Researcher: The target is a redoxin domain-containing protein from an unclassified Demequina, possibly just one domain of it. Our starting point is a 72-residue minibinder.

Target: MTHPLVGHTAPEFTLSDQDGINVSLSSLRGSDVLLVFVPWAFSPVCTYELEQLRDADDLLKSDAKVMVVNCDSKFVNQEWAYQNEFAGTLLSDFWPHGSVSREYGVFDEELGRSRRGTFHINAEGVIDWALVNPTGDARDLDQYRKVLGLI

Starting binder: MIERFVRILARMAGLPDEEKARKIEAYLDANPDRKPAFRELLRRGILRRALRALNPGNGQRILARGYRALRR

Folding the sequences together gives this model.
């Protein structure tokens, strides 16, 4: 099923990363962006996915900007990144709670957290690929690789 | 200990990120007594902030090599 936002300009955001640095989507123009929404820091499937991203040397060496987003506070994200040795960017969609996740259609209103939505945003800021996984289904990094032209 | 790592980062200005990453890794390998301080600066986000101030790239490769050196 094609996500409704595919083909459209990605909703703009400015979110704080785990170290309090603000990241705006518009500041990433000129780069491919992989926006990866995850339900909760420290949960088992989310942690597995973070470890897979941490260890994906080809994604790390690529020019793509991989942004992981959840609705936990930046302080939770800081400890989660530290404990898992994650050098990438964890963005906090905590306040207004889930507002960016909601704009991307991946906020779970019943549980108050993001679904496993993944969006590829091209250098012009257009979403040209998206996938939403069930909560229990870890994402396959080879789909990220294919979208980014790495395989 | 911040001042030491900031000076190291500043001395690497203009080097490719991969070379910066190798130099950080070599420094920690050669100075294991500095690993606890480096780990604390990573945990607090101080190194990422310093790196953002001194490095025009995203710094992720540099930090990843630092984490790997800390495992050793």
């Amino acid at each position: 099923m094609t996500h409704p936002l595919v083909g459209h300009t990605a909703p703009e955001f400015t979110l704080s990363d785990q170290d309090g640095i603000n990241v705006s989507l518009s500041s990433l123009r000129g780069s491919d962006v992989l926006l990866v929404f995850v339900p909760w820091a420290f949960s088992p499937v989310c942690t597995y996915e973070l470890e897979q991203l941490r260890d994906a040397d080809d994604l790390l060496k690529s020019d793509a900007k991989v942004m992981v987003v959840n609705c936990d506070s930046k302080f939770v994200n800081q400890e989660w990144a530290y404990q898992n040795e994650f050098a990438g960017t964890l963005l906090s969609d905590f306040w207004p709670h889930g507002s960016v996740s909601r704009e991307y259609g991946v906020f779970d209103e019943e549980l108050g957290r993001s679904r496993r939505g993944t969006f590829h945003i091209n250098a012009e800021g257009v979403i040209d690929w998206a996938l939403v996984n069930p909560t229990g289904d870890a994402r396959d990094l080879d789909q990220y690789r294919k979208v980014l032209g790495l395989i | 200990m911040i001042e030491r790592f900031v000076r190291i980062l500043a001395r690497m200005a203009g080097l490719p990120d991969e070379e910066k990453a190798r130099k950080i890794e070599a420094y920690l390998d050669a100075n294991p007594d500095r690993k606890p301080a480096f780990r604390e600066l990573l945990r607090r986000g101080i190194l990422r902030r310093a790196l953002r101030a001194l490095n025009p790239g995203n710094g992720q490769r540099i930090l990843a090599r630092g984490y790997r050196a800390l495992r050793r």

What is the site like?

Modeller: It mixes acidic target residues, including Asp17, Asp19, Asp57 and Glu85, with nonpolar surfaces at Ile21, Leu60, Tyr82 and Ala87. The binder faces it with arginine-rich helices. Every structure and outcome here is computed, not measured.

Researcher: Take Arg44Leu+Arg48Thr+Arg61Tyr. Arg44 makes a backbone hydrogen bond with target Gln78, Arg48 forms salt bridges with target Asp17 and Asp19, and Arg61 lies against target Leu60 and Lys61, bonding to their backbone. Does this mutant outperform the start?

Modeller: Yes, it is predicted to bind better, and becomes the best design so far. Leu44 only grazes Gln78, Thr48 hydrogen-bonds to Asp19, and Tyr61 rests on target Asp57, Leu60 and Lys61. The ring may suit that patch, but this mutant cannot separate the replacements.

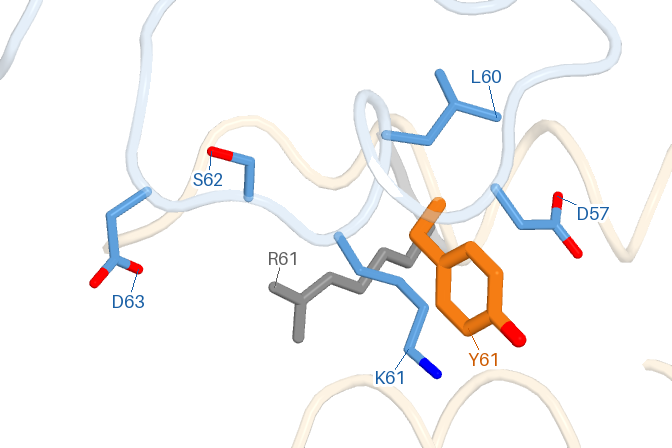
Arg61Tyr near target Asp57, Leu60 and Lys61, with the old side chain gray, the new one orange and target residues blue. Each close-up shows one of several predicted models, with close polar atoms joined by dashes; some don't hold up in repeat predictions, and the text doesn't count them.

Researcher: Briefly, Arg39Lys+Leu44Asp and binding? Arg39 leans on target Tyr82, and Leu44 grazes target Gln78.

Modeller: It impairs predicted binding. Both positions keep those contacts, but the binder's Gln60 loses target Leu60 and its Tyr61 loses target Asp57. An aspartate may be unwelcome facing so acidic a site.

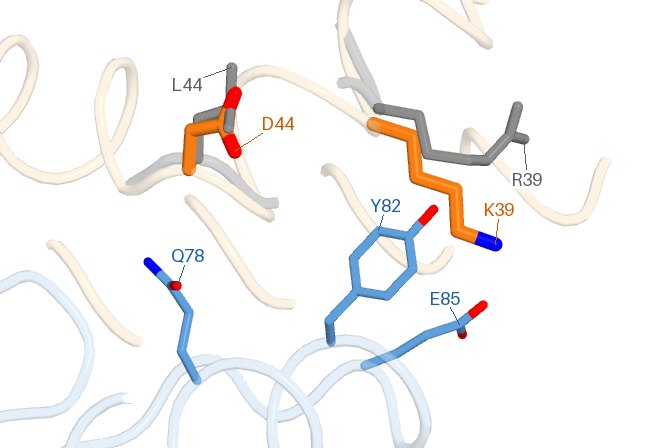
Arg39Lys+Leu44Asp near target Gln78, Tyr82 and Glu85.

Researcher: Thr48 hydrogen-bonds to target Asp19. If Thr48Arg were the only difference from the best design so far, would binding stay the same?

Modeller: No, it is predicted to increase, so this mutant carries forward. The restored arginine forms salt bridges with target Asp17 and Asp19. Its length and positive charge probably serve that acidic pair better than a short, neutral threonine.

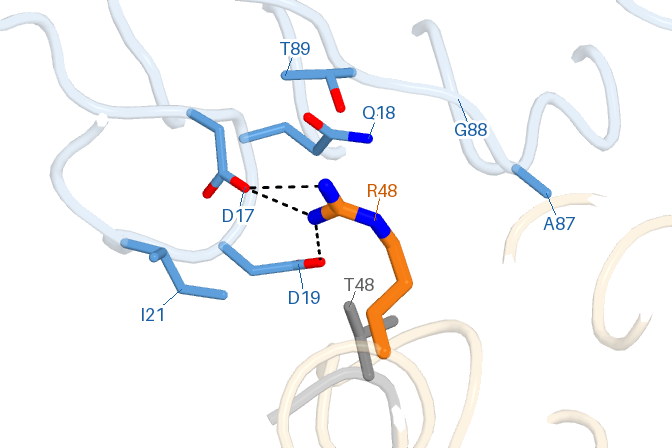
Thr48Arg near target Asp17 and Asp19.

Researcher: Is Leu44Ile+Leu63Lys+Ala64Met worth it? Leu44 lightly contacts target Asp19 and Gln78, Leu63 brushes target Ala87, and Ala64 brushes target Leu60 and Ala87.

Modeller: Probably not; predicted binding falls sharply. The binder has no reliable placement, so contacts cannot explain it. Methionine might crowd the space alanine occupies, but that is conjecture.

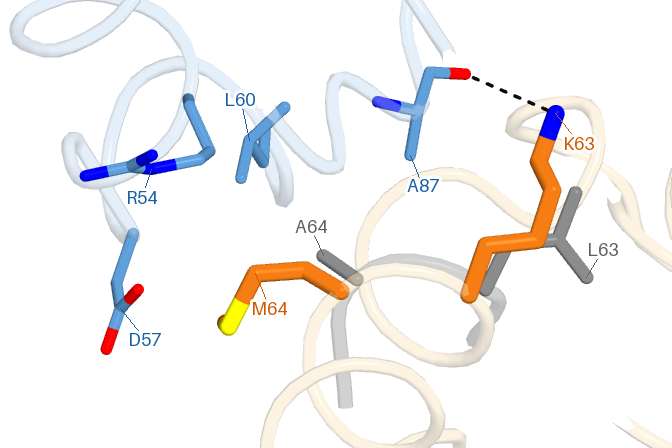
Ala64Met and Leu63Lys near target Leu60 and Ala87.

Researcher: In Arg48Trp+Arg71His, Arg48 starts out paired with target Asp17 and Asp19, and Arg71 with target Glu85, close to the like-charged target Arg54. Does this outperform the best design so far?

Modeller: No, it is predicted to do far worse, with no trustworthy binding geometry. Both replacements give up a positive charge that met a target carboxylate, which plausibly explains the loss.

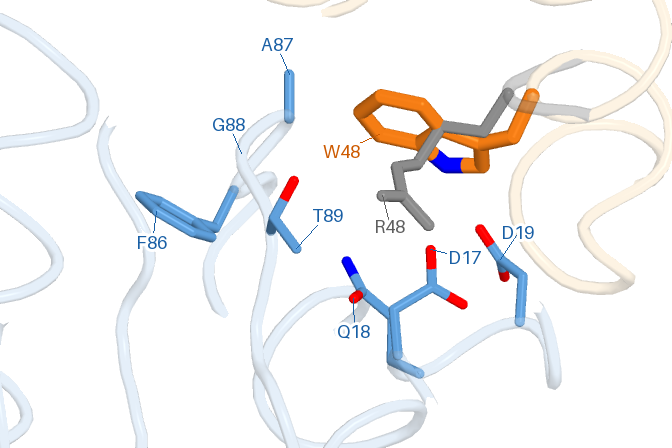
Arg48Trp near target Asp17 and Asp19.

Researcher: What does Arg49Val+Arg52Asn+Arg68His do to binding? Arg49 bonds to the backbone of target Asp19, Arg49 and Arg52 lie along target Ile21, and Arg68 pairs with target Asp57.

Modeller: It weakens it in the prediction. Val49 and Asn52 still touch Ile21, but the backbone bond goes and His68 has no lasting partner. The binder's Arg65 takes over Asp57, which may soften the loss.

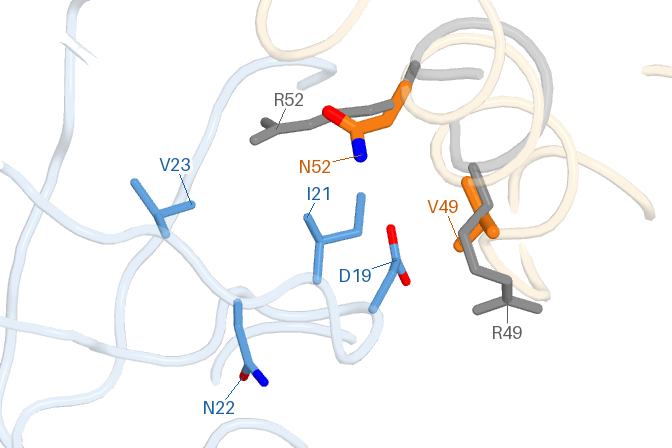
Arg49Val and Arg52Asn near target Asp19 and Ile21.

Researcher: Tyr61 rests on target Asp57, Leu60 and Lys61. With Tyr61Arg alone, would binding stay the same?

Modeller: No, it is expected to drop steeply. Arginine hydrogen-bonds to the backbone of target Leu60, Lys61 and Ser62, but leaves Asp57, and the binder's Glu18 loses its salt bridge to target Lys61. I infer that a broad, neutral ring suits this patch better than a positive charge beside a lysine, despite the hydrogen bonds.

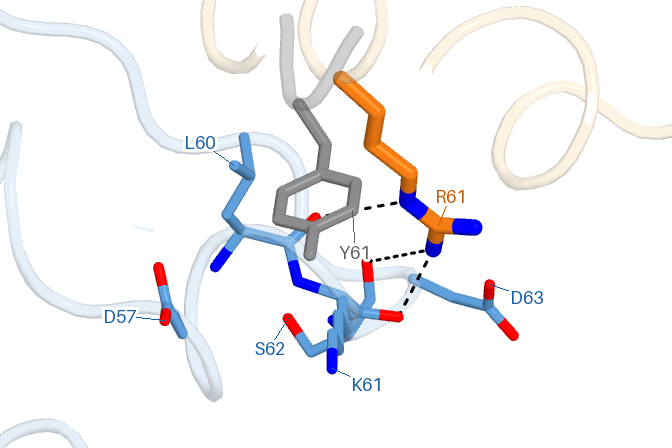
Tyr61Arg near target Asp57, Leu60, Lys61 and Ser62.

Researcher: Would Lys23Arg+Asn55Tyr+Tyr61Arg pay off? Lys23 and Asn55 have no lasting target contact, while Tyr61 covers target Asp57, Leu60 and Lys61.

Modeller: Probably not; a large loss of binding is predicted, and the binder's position becomes uncertain. Losing the tyrosine could be enough to explain it, so we learn little about the other replacements.

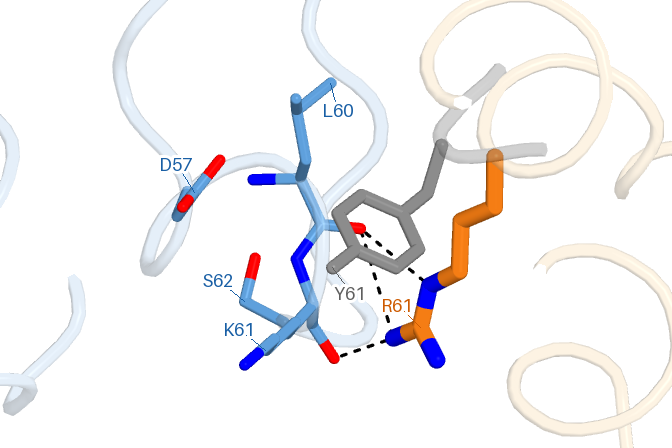
Tyr61Arg beside target Asp57, Leu60 and Lys61.

Researcher: Asn58, in a binder loop, grazes target Thr89, and Arg68 pairs with target Asp57. Does Asn58Ala+Arg68Lys beat the best design so far?

Modeller: No, its predicted binding is much poorer. Lys68 keeps the salt bridge and Ala58 has no steady contact, while the binder's Gln60 loses target Ala87 and its bond to the target Leu60 backbone. The loop may have shifted, but these contacts hardly explain so large a fall.

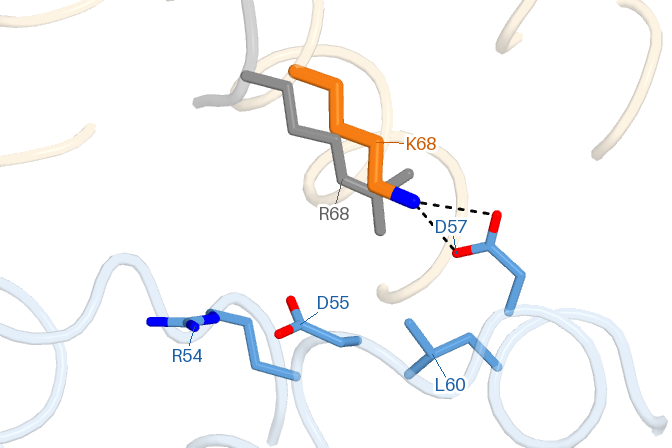
Arg68Lys near target Arg54 and Asp57.

Researcher: In short, Tyr61Met+Arg71Trp and binding? Tyr61 sits against target Asp57, Leu60 and Lys61, and Arg71 pairs with target Glu85.

Modeller: It badly impairs computed binding, leaving no dependable model of the complex. Flexible methionine may be a poor substitute for a flat ring, and tryptophan cannot form a salt bridge. Either could be responsible.

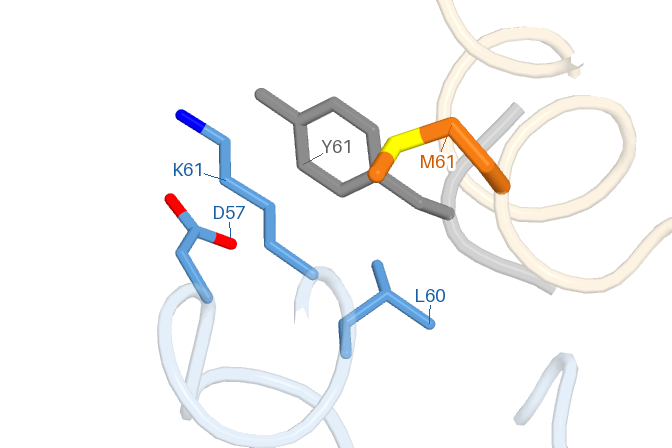
Tyr61Met near target Asp57, Leu60 and Lys61.

Researcher: Arg48 pairs with target Asp17 and Asp19, Arg52 touches target Ile21, and Asn58 grazes target Thr89. Would Arg48Tyr+Arg52His+Asn58Gln leave binding unchanged?

Modeller: No, a large decrease is predicted. Tyr48 hydrogen-bonds to Asp17 and touches Asp19 and Ile21, His52 keeps Ile21, and Gln58 brushes target Lys65. The lost charge pairing is a likely cause, though the binder's Gln60 also leaves target Leu60.

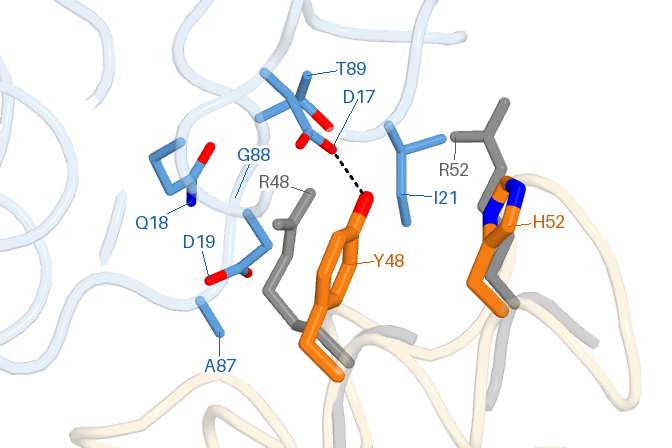
Arg48Tyr and Arg52His near target Asp17, Asp19 and Ile21.

Researcher: Is Asn58Ser+Gln60Pro worth making? Asn58 grazes target Thr89, and Gln60 touches target Leu60 and Ala87, bonding to the Leu60 backbone.

Modeller: Probably, yes. A gain in binding is predicted, making this the best design so far. Ser58 has no steady target contact, and Pro60 keeps Leu60 and Ala87 without the hydrogen bond. Proline may steady the start of its helix while offering a compact nonpolar surface, although serine could contribute too.

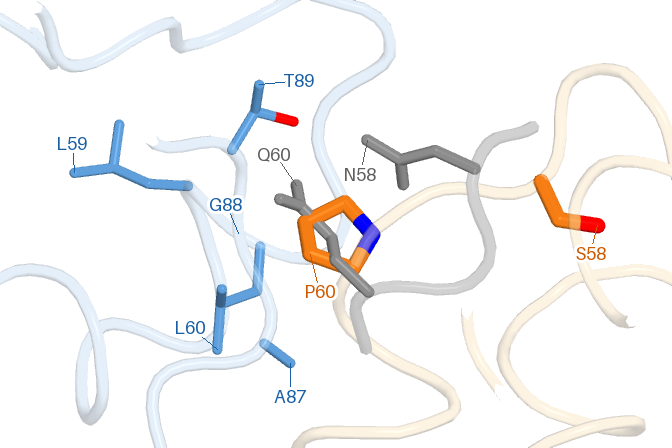
Gln60Pro and Asn58Ser near target Leu60, Ala87 and Thr89.

Researcher: Arg52 touches target Ile21, Pro60 meets target Leu60 and Ala87, and Tyr61 covers target Asp57, Leu60 and Lys61. Does Arg52Lys+Pro60Gln+Tyr61Arg outperform the best design so far?

Modeller: No, it falls far behind in predicted binding, and cannot be placed with confidence. It removes both rings next to target Leu60, and the tyrosine's loss was already costly alone.

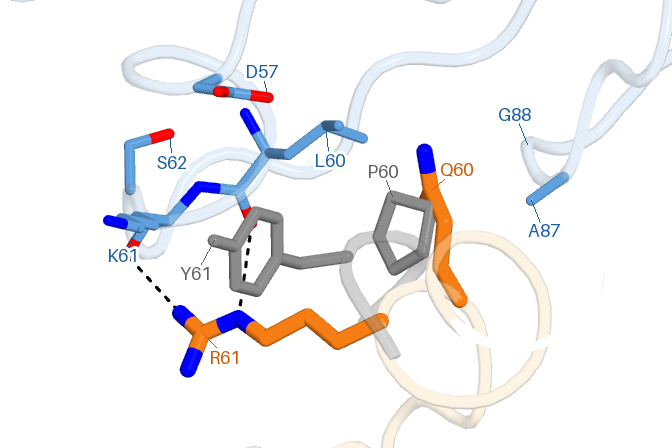
Tyr61Arg and Pro60Gln near target Leu60, Lys61 and Ala87.

Researcher: How does Arg39Leu+Gly45Glu+Arg49Lys affect binding? Arg39 now contacts target Tyr82 and Glu85, Gly45 skims target Asp19 and Gln78, and Arg49 meets target Ile21 and the Asp19 backbone.

Modeller: It strongly impairs it in the model. Leu39 keeps Tyr82 but loses the Glu85 salt bridge, and Lys49 merely touches Asp19. Glu45 hydrogen-bonds to Gln78 but puts negative charge beside Asp19. The binder's Arg48 loses target Asp17, while its Arg52 picks up both aspartates. Repulsion and disturbed pairing may both matter.

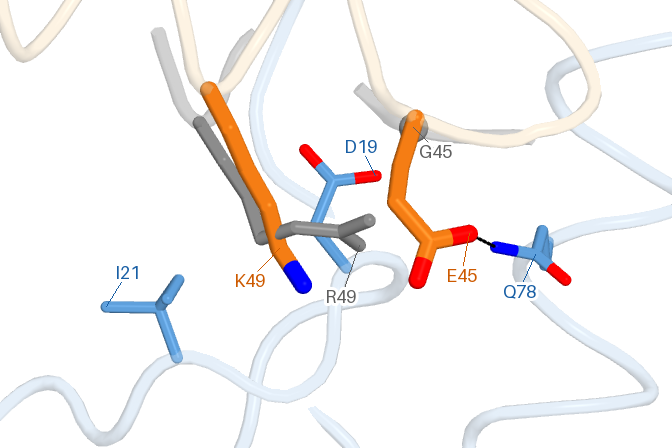
Gly45Glu and Arg49Lys near target Asp19, Ile21 and Gln78.

Researcher: Lys35 has no lasting target contact, and Tyr61 lies across target Asp57, Leu60 and Lys61. Would binding hold steady with Lys35Arg+Tyr61Arg?

Modeller: No, it is predicted to decrease greatly. Arg35 finds no partner, Arg61 contacts only target Lys61, and the binder's Glu18 again loses its salt bridge to that lysine. The missing ring is the likely cause.

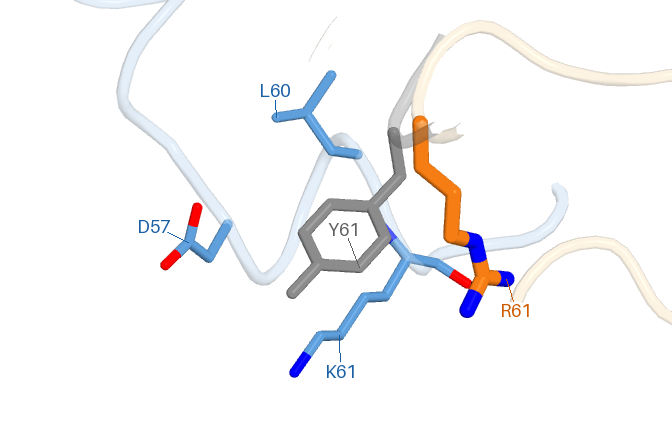
Tyr61Arg next to target Asp57, Leu60 and Lys61.

Researcher: Is there value in Arg43Ser+Arg48Met+Arg65Leu? Arg43 leans on target Tyr82, Arg48 pairs with target Asp17 and Asp19, and Arg65 has no regular partner.

Modeller: Probably not; binding is predicted to fall a long way, with no credible docking arrangement. Methionine offers length without charge, so presumably cannot satisfy the aspartates, and serine may be too short for Tyr82.

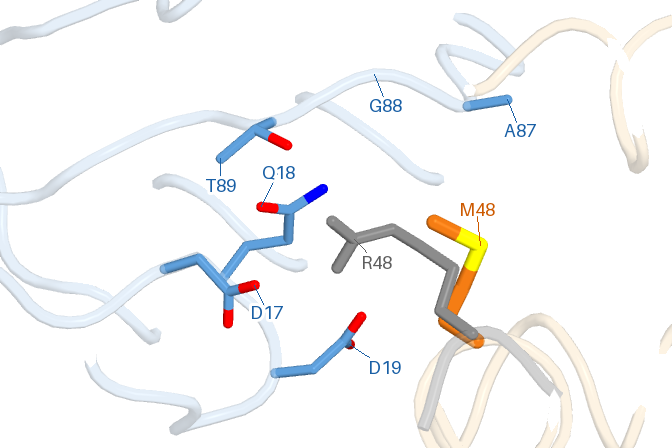
Arg48Met near target Asp17 and Asp19.

Researcher: Ala64 brushes target Leu60 and Ala87, Arg65 has no steady contact, and Tyr67 rests on target Glu85 and Ala87. Does Ala64Met+Arg65Ala+Tyr67Ala improve on the best design so far?

Modeller: No, it is predicted to bind far less well, and its placement is unreliable. Removing the ring probably uncovers that target loop. Methionine at binder position 64 accompanies a large loss again, but is never tested alone.

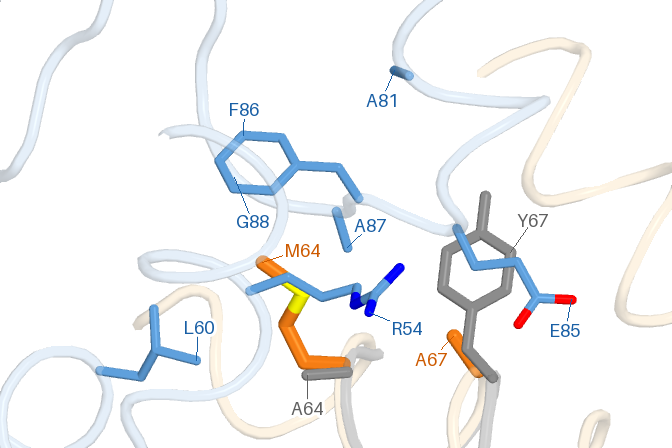
Ala64Met and Tyr67Ala near target Leu60, Glu85 and Ala87.

Researcher: Briefly, Arg39Ser+Gly45Arg+Arg49Tyr and binding? Arg39 contacts target Tyr82 and Glu85, Gly45 skims target Asp19 and Gln78, and Arg49 meets target Ile21 and the Asp19 backbone.

Modeller: It severely impairs predicted binding. Ser39 loses its contacts and Tyr49 only grazes Ile21. Arg45 bonds to the Asp19 backbone, and the binder's Arg52 pairs with target Asp17, but these apparently do not compensate.

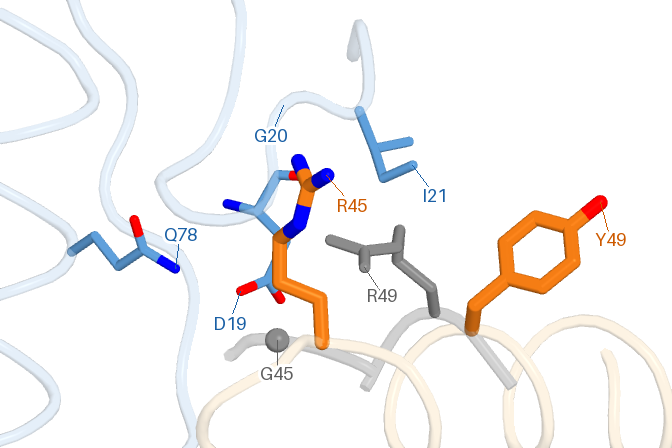
Gly45Arg and Arg49Tyr near target Asp19 and Ile21.

Researcher: Which design is best overall?

Modeller: The one carrying Arg44Leu+Asn58Ser+Gln60Pro+Arg61Tyr relative to the start. It is predicted to bind far better, with a confidently modelled interface.

Final binder: MIERFVRILARMAGLPDEEKARKIEAYLDANPDRKPAFRELLRLGILRRALRALNPGSGPYILARGYRALRR

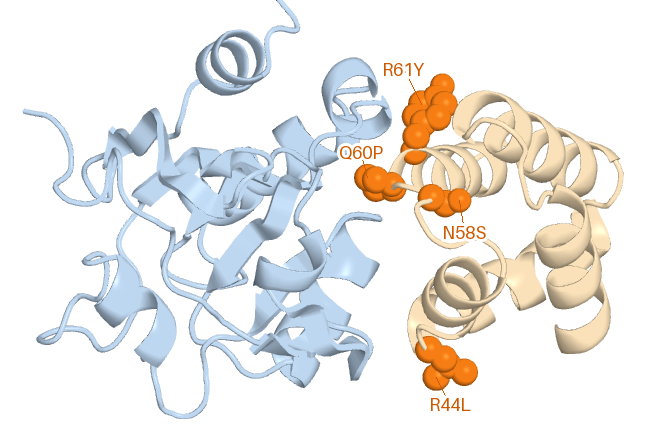
The whole final complex, target pale blue and binder pale orange, with side chains that differ from the start as orange spheres.

Researcher: So what does this target want from a binder?

Modeller: The predictions most clearly favor two binder residues, each tested alone: Arg48, long and positive, for target Asp17 and Asp19, and Tyr61, a neutral ring across target Asp57, Leu60 and Lys61. They also favor Ser58 with Pro60, placing a compact nonpolar side chain against target Leu60 and Ala87.

The remaining evidence comes from combined replacements. It favors keeping the binder's Arg68 for target Asp57, Arg39 and Arg71 for target Glu85, and Tyr67 over target Glu85 and Ala87. Long arginine side chains also supply contact surface, with Arg39 and Arg43 against target Tyr82, and Arg49 and Arg52 against target Ile21.

Above all, the predictions argue against arginine at binder position 61 and neutral residues at 48. More tentatively, they discourage acidic residues at 44 or 45 and larger side chains in place of Gly45 or Ala64.